Mutating a minibinder against PhnH

The target is carbon-phosphorus lyase subunit PhnH from Mycolicibacterium.

Target sequence: MTWDLVHDSRSTFLACMHALCSPGTPFELPQTPHMTDRPELDRAAAVLLALLDRGLGLAIHGGDAAAQVAAAACTATGADSTDLGAADWVLVDGPPAPAIVHARRGTPTNPESSATLVIASTGPTRPVRLAGPGLREPVTHRIPLDELAQQALVVANQNPPMGLDIFIVTPDCLIGLPRSVTLQAVA

Starting binder sequence: MDIKEEIAEFIEKMEESDSPEARIAAKMAKTIFDKYLRNDGSEEYAKLLLEAVKEFFEEIEEIKKK

All structures here are computed models, and all binding outcomes are predictions rather than measurements.

Claim: I24K, in the binder's second helix, improves predicted binding over the starting design. Agree or disagree? Agree, it is predicted to bind better, and the mutation is kept. I24 lies against the target's acidic E112 and D165. Lysine forms a salt bridge with target D165 and a hydrogen bond to target T116, so a positive charge probably suits this polar patch better than a hydrocarbon does.

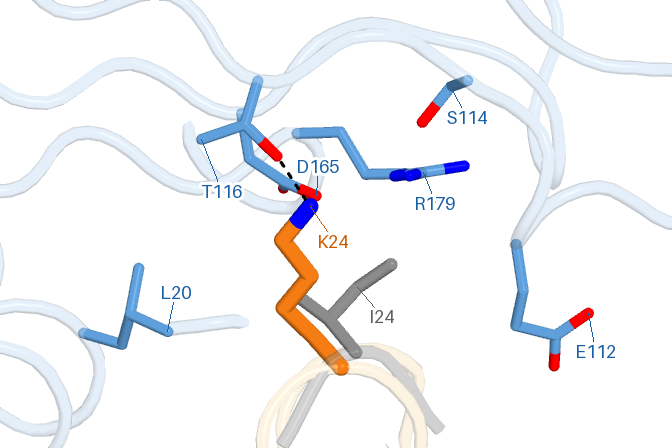
I24K, with the old side chain gray, the new one orange, and target residues including E112, T116 and D165 blue. The close-ups each come from a single predicted structure, whose polar contacts are dashed; only those that persist from model to model count as bonds in the text.

Does pairing K35M in helix 2 with L48S in helix 3 impair binding? Yes, predicted binding is severely impaired. K35 hydrogen-bonds to the backbone of target L49, A50 and L52, whereas methionine cannot donate such bonds and rests on target L5. Serine replaces leucine's packing against target R10 with a hydrogen bond. Either loss could be responsible, and neither mutation is kept.

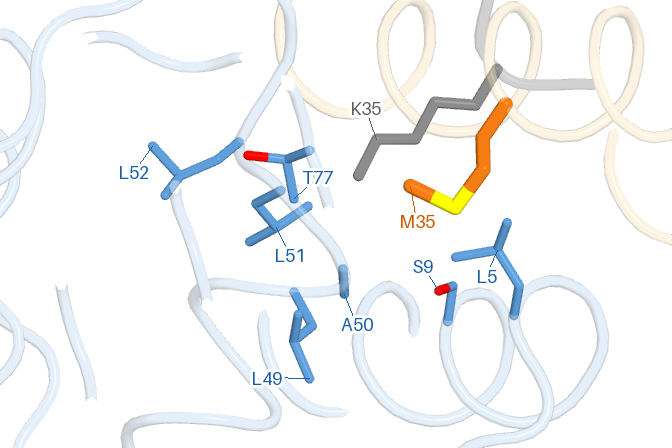
K35M beside target L5, L49, A50 and L52.

Is R23H, in helix 2, an upgrade over the best design so far? No, it is predicted to be a sideways move, and R23 stays. Arginine's packing and salt bridge with target E112 give way to a hydrogen bond from histidine, suggesting that this particular charge pair is dispensable.

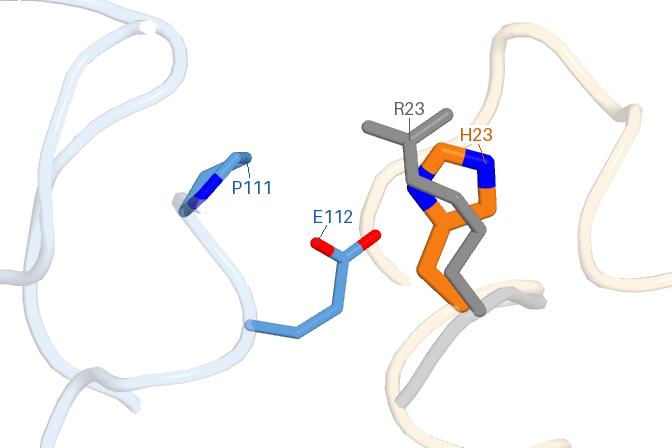
R23H beside target P111 and E112.

How does the helix 2 mutant with P20A, E21K and K24E stack up against the best design so far? Behind it in predicted binding, so it is dropped. The binder sits differently: A20 grazes target P133, and position 21 leaves target P178 and S180 for C21 and S22. E24 hydrogen-bonds to target S180 instead of engaging T116 and D165. Losing that salt bridge is a plausible cause, though the other mutations may contribute.

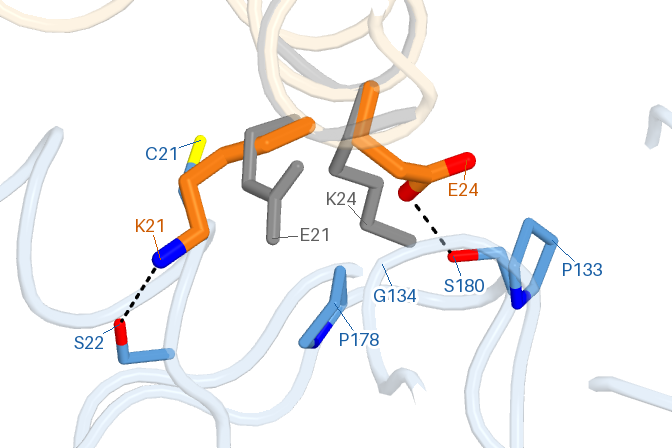
K24E and E21K near target C21, S22 and S180, with the old binder laid onto the new pose.

Claim: A25W in helix 2 with Y45L in helix 3 beats the best design so far. Agree or disagree? Disagree; it is predicted to bind worse and is set aside. The small A25 sits against target M17, while tryptophan also reaches C16 and L20. Position 45 shifts from target V6 to H7. Tryptophan may be too bulky here, but the contacts do not settle the cause.

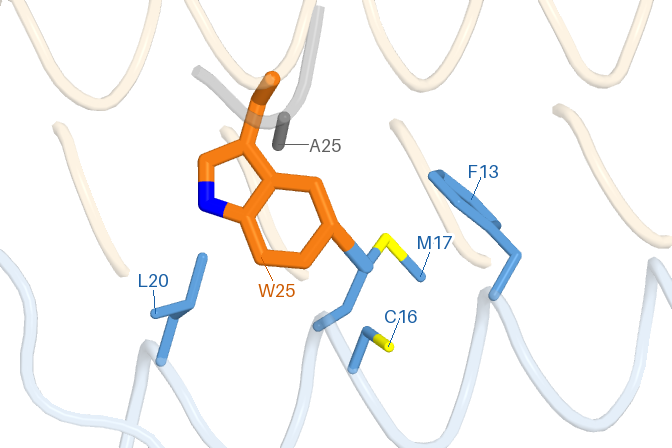
A25W among target F13, C16, M17 and L20.

Does T31L, in helix 2, impair binding? Yes, modelled binding is impaired, so T31 remains. Both side chains touch target L51, and leucine also reaches target D53. A larger nonpolar group beside that carboxylate may hinder its hydration while offering no hydrogen bond in return.

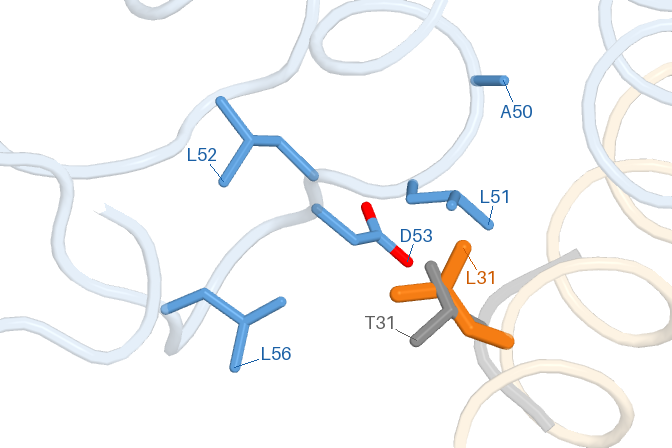
T31L near target L51 and D53.

Is A29G in helix 2 with Y45D in helix 3 an upgrade? No, the prediction is a sideways move, and the pair is not adopted. Glycine gives up most of alanine's contact with target F13. Aspartate keeps tyrosine's contact with target V6 and adds a salt bridge to target R10. A loss and a gain may cancel, or both may matter little.

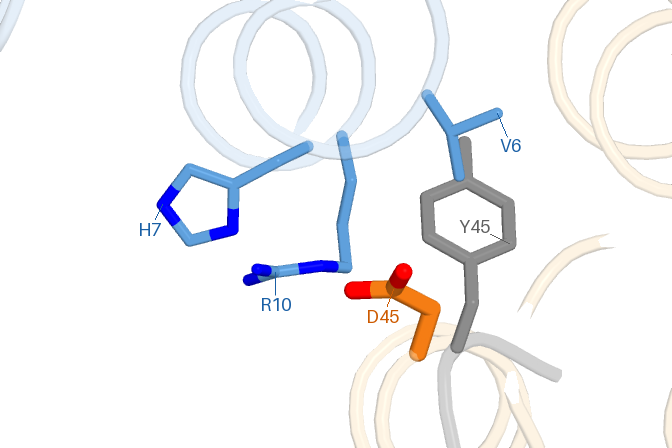
Y45D beside target V6, H7 and R10.

How does R38D, in helix 2, compare with the best design so far? It falls far behind in predicted binding and is discarded. R38 forms a salt bridge with target D53 and lies against target R54 despite their shared charge. Aspartate loses both contacts and sits near D53, probably turning attraction into repulsion.

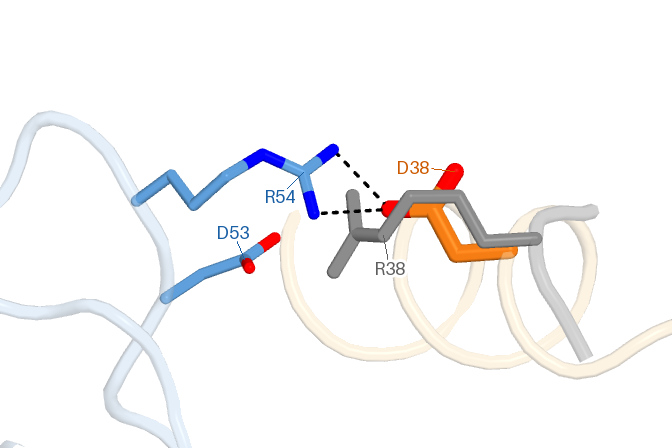
R38D beside target D53 and R54.

Claim: I63Y, late in helix 3, improves on the best design so far. Agree or disagree? Disagree; computed binding is worse, and I63 stays. Isoleucine rests on target L135 and R136, whereas tyrosine meets target G132 and P133. Binder K24 also loses packing against target T116 and D165, so accommodating the ring may disturb the fit elsewhere.

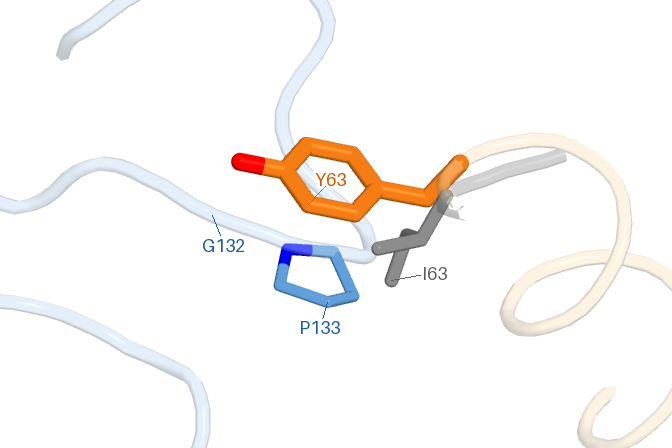
I63Y near target G132 and P133, with the old binder laid onto the new pose.

Does combining P20S, Y45D and K66N impair binding? No, it improves predicted binding, and all three join I24K. In helix 2, P20 only brushes target R179, while serine settles against target P111. D45 again pairs with target R10, and the binder's last residue goes from grazing target L135 to having no stable contact. Binder K24 also gains hydrogen bonds to target S114. No single mutation can be credited, especially as Y45D brought no net gain alongside A29G.

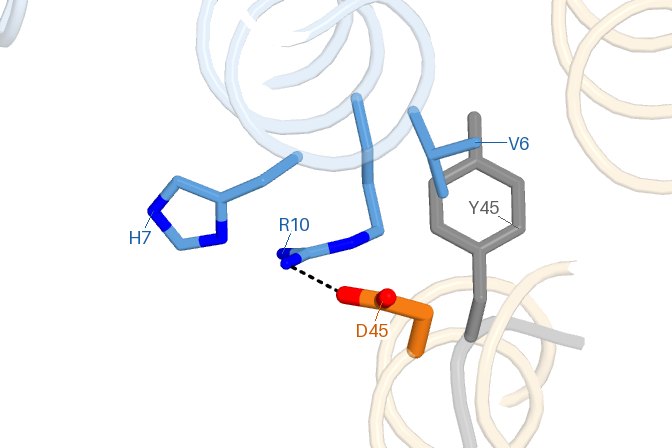
Y45D with target V6, H7 and R10.

Is I32V, in helix 2, an upgrade over this new best design? No, it is a sideways move in predicted binding and is not adopted here. Valine, one carbon smaller, retains contact with target S9, R10 and F13 but no longer reaches L51. That extra reach appears unnecessary.

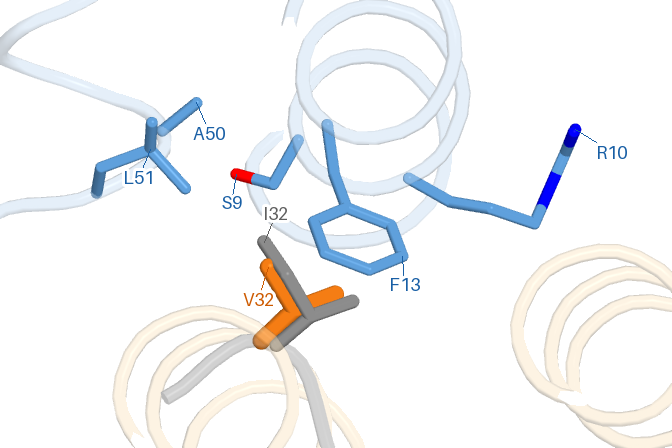
I32V among target S9, R10, F13 and L51.

How does R38D stack up when made in the current best design? Behind it in the prediction, so R38 stays. This time aspartate forms a salt bridge with target R54. The new pairing apparently fails to make up for arginine's bridge to target D53 and its packing along R54.

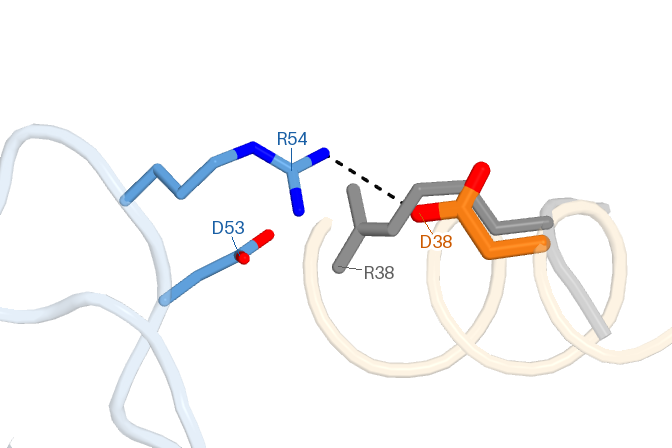
R38D with target D53 and R54.

Claim: E61Q, in helix 3, makes a better binder than the best design so far. Agree or disagree? Disagree; predicted binding is about equal, and E61 stays. Neither side chain makes lasting contact with the target, which probably explains why removing the charge matters little.

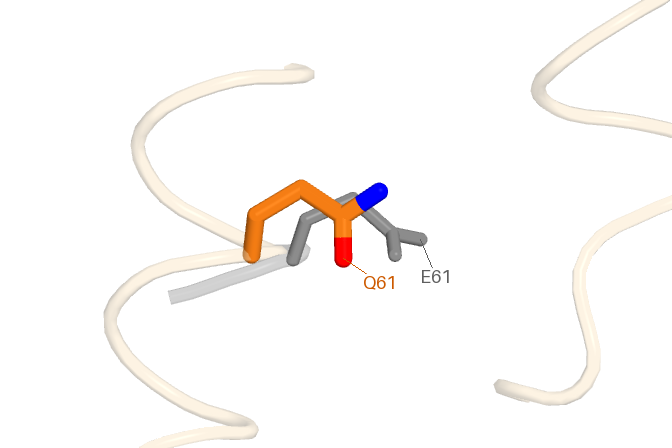
E61Q, with no target residue close enough to be drawn.

Does I32V together with E59L, in helix 3, impair binding? No, predicted binding improves, and both are carried forward. V32 again lets go of target L51. Where E59 touches target C21, leucine lies across target M17, H18 and C21. Since I32V alone changed little, E59L is the likely source of the gain, plausibly because leucine covers this largely nonpolar patch better than a charged side chain can.

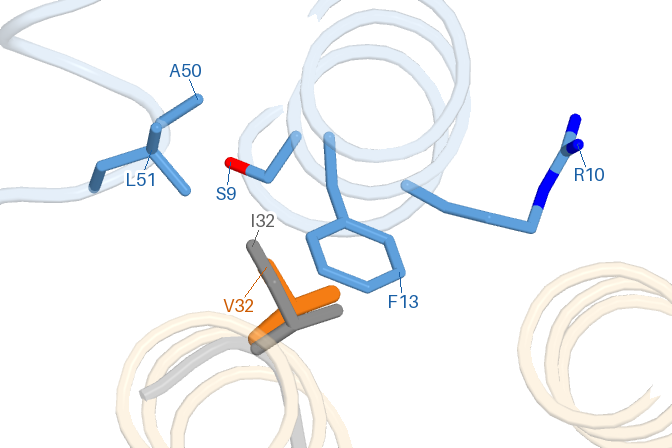
I32V beside target S9, R10, F13 and L51.

Is M28L, in helix 2, an upgrade over the best design so far? No, it is a large predicted downgrade, and M28 stays. Methionine nestles among target F13, L51 and W89. Leucine touches all of these plus target M17, so its contacts alone do not explain the drop. Perhaps the pocket fits a flexible, unbranched chain better than a branched one.

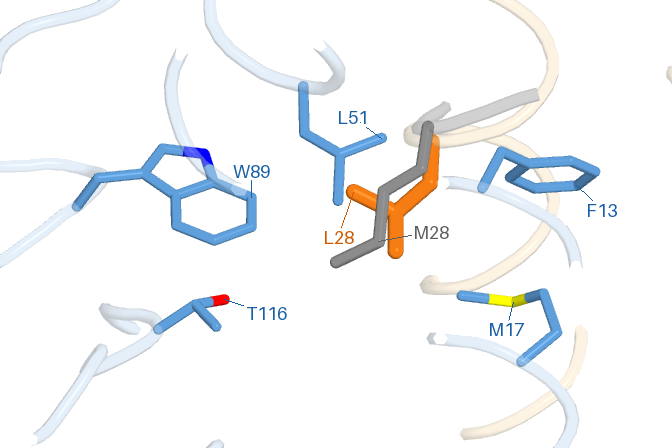
M28L among target F13, M17, L51 and W89.

How does L48F, in helix 3, measure up against the best design so far? Far behind in modelled binding, so it is dropped. Phenylalanine keeps leucine's contact with target R10 and adds target S11, but the binder's L49 and A52 both lose touch with R10. The larger ring may disrupt how helix 3 fits around that arginine.

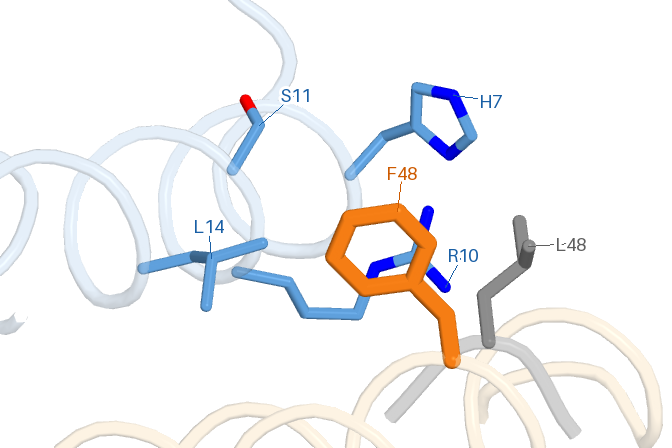
L48F near target H7, R10, S11 and L14.

Claim: K35Y in helix 2 with A52S in helix 3 outdoes the best design so far. Agree or disagree? Disagree; it is predicted to bind far worse, and neither is kept. Tyrosine leans on target L5 and S9, giving up lysine's hydrogen bonds to the target backbone. A52 fits against target R10 and L14, while serine only skims L14. Both mutants that replace K35 fare much worse, which points to those bonds, though each carries a second mutation.

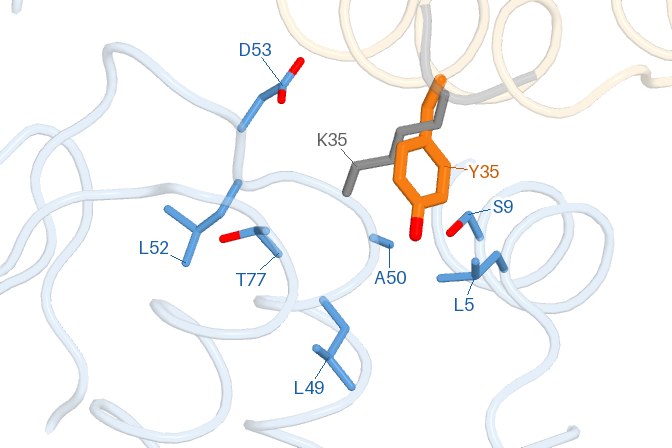
K35Y near target L5, S9, L49, A50 and L52.

Does F56V, in helix 3, impair binding? No, it improves predicted binding and is kept. Valine touches the same target residues as phenylalanine, F13 and M17. Elsewhere, binder K24 regains packing against target D165, while binder E21 loses both its like-charge approach to D165 and its hydrogen bonds to target S180. The smaller side chain may let the helices settle better, but the contacts give no clear answer.

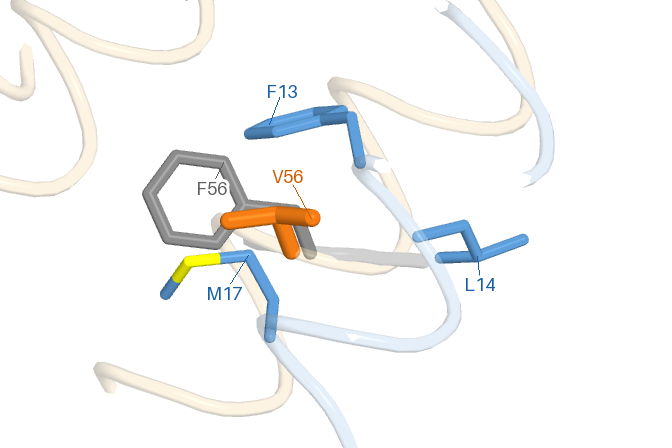
F56V beside target F13, L14 and M17.

The best design overall carries P20S, I24K, I32V, Y45D, F56V, E59L and K66N. It is predicted to bind far better than the starting design, and its interface is modelled with confidence.

Final binder sequence: MDIKEEIAEFIEKMEESDSSEARKAAKMAKTVFDKYLRNDGSEEDAKLLLEAVKEVFELIEEIKKN

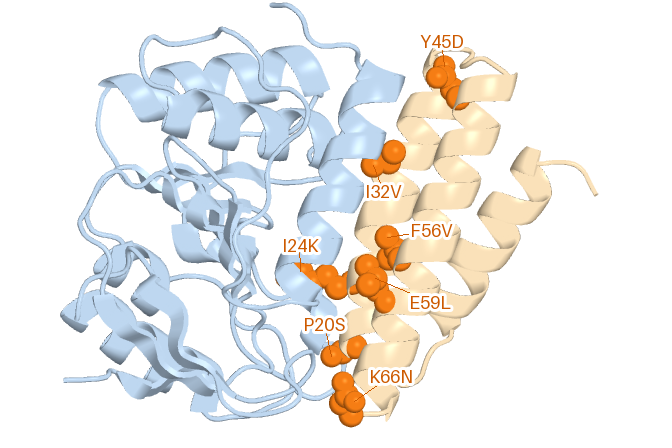
The whole final complex, with the target pale blue, the binder pale orange, and side chains that differ from the start as orange spheres.

Against PhnH, the predictions favor a closely fitted nonpolar center bordered by well-placed positive charges. In the center, they favor methionine at binder position 28 against target F13, L51 and W89, valine at 56 against target F13 and M17, and leucine at 59 against target H18 and C21. Valine or isoleucine serves at 32, and leucine suits 48, beside target R10. Around this, they favor lysine at 24 for target D165 and T116, arginine at 38 for target D53, and probably lysine at 35 for the backbone of target L49, A50 and L52. Binder positions 23 and 61 tolerate the mutations tried.

The predictions disfavor aspartate at binder position 38, leucine at 28 or 31, and the aromatic replacements tried at 48 and 63. Combined mutants also caution, less directly, against an acid at 24, a bulky residue at 25 and losing the lysine at 35. On this surface, suitable shape and charge appear to count for more than added bulk.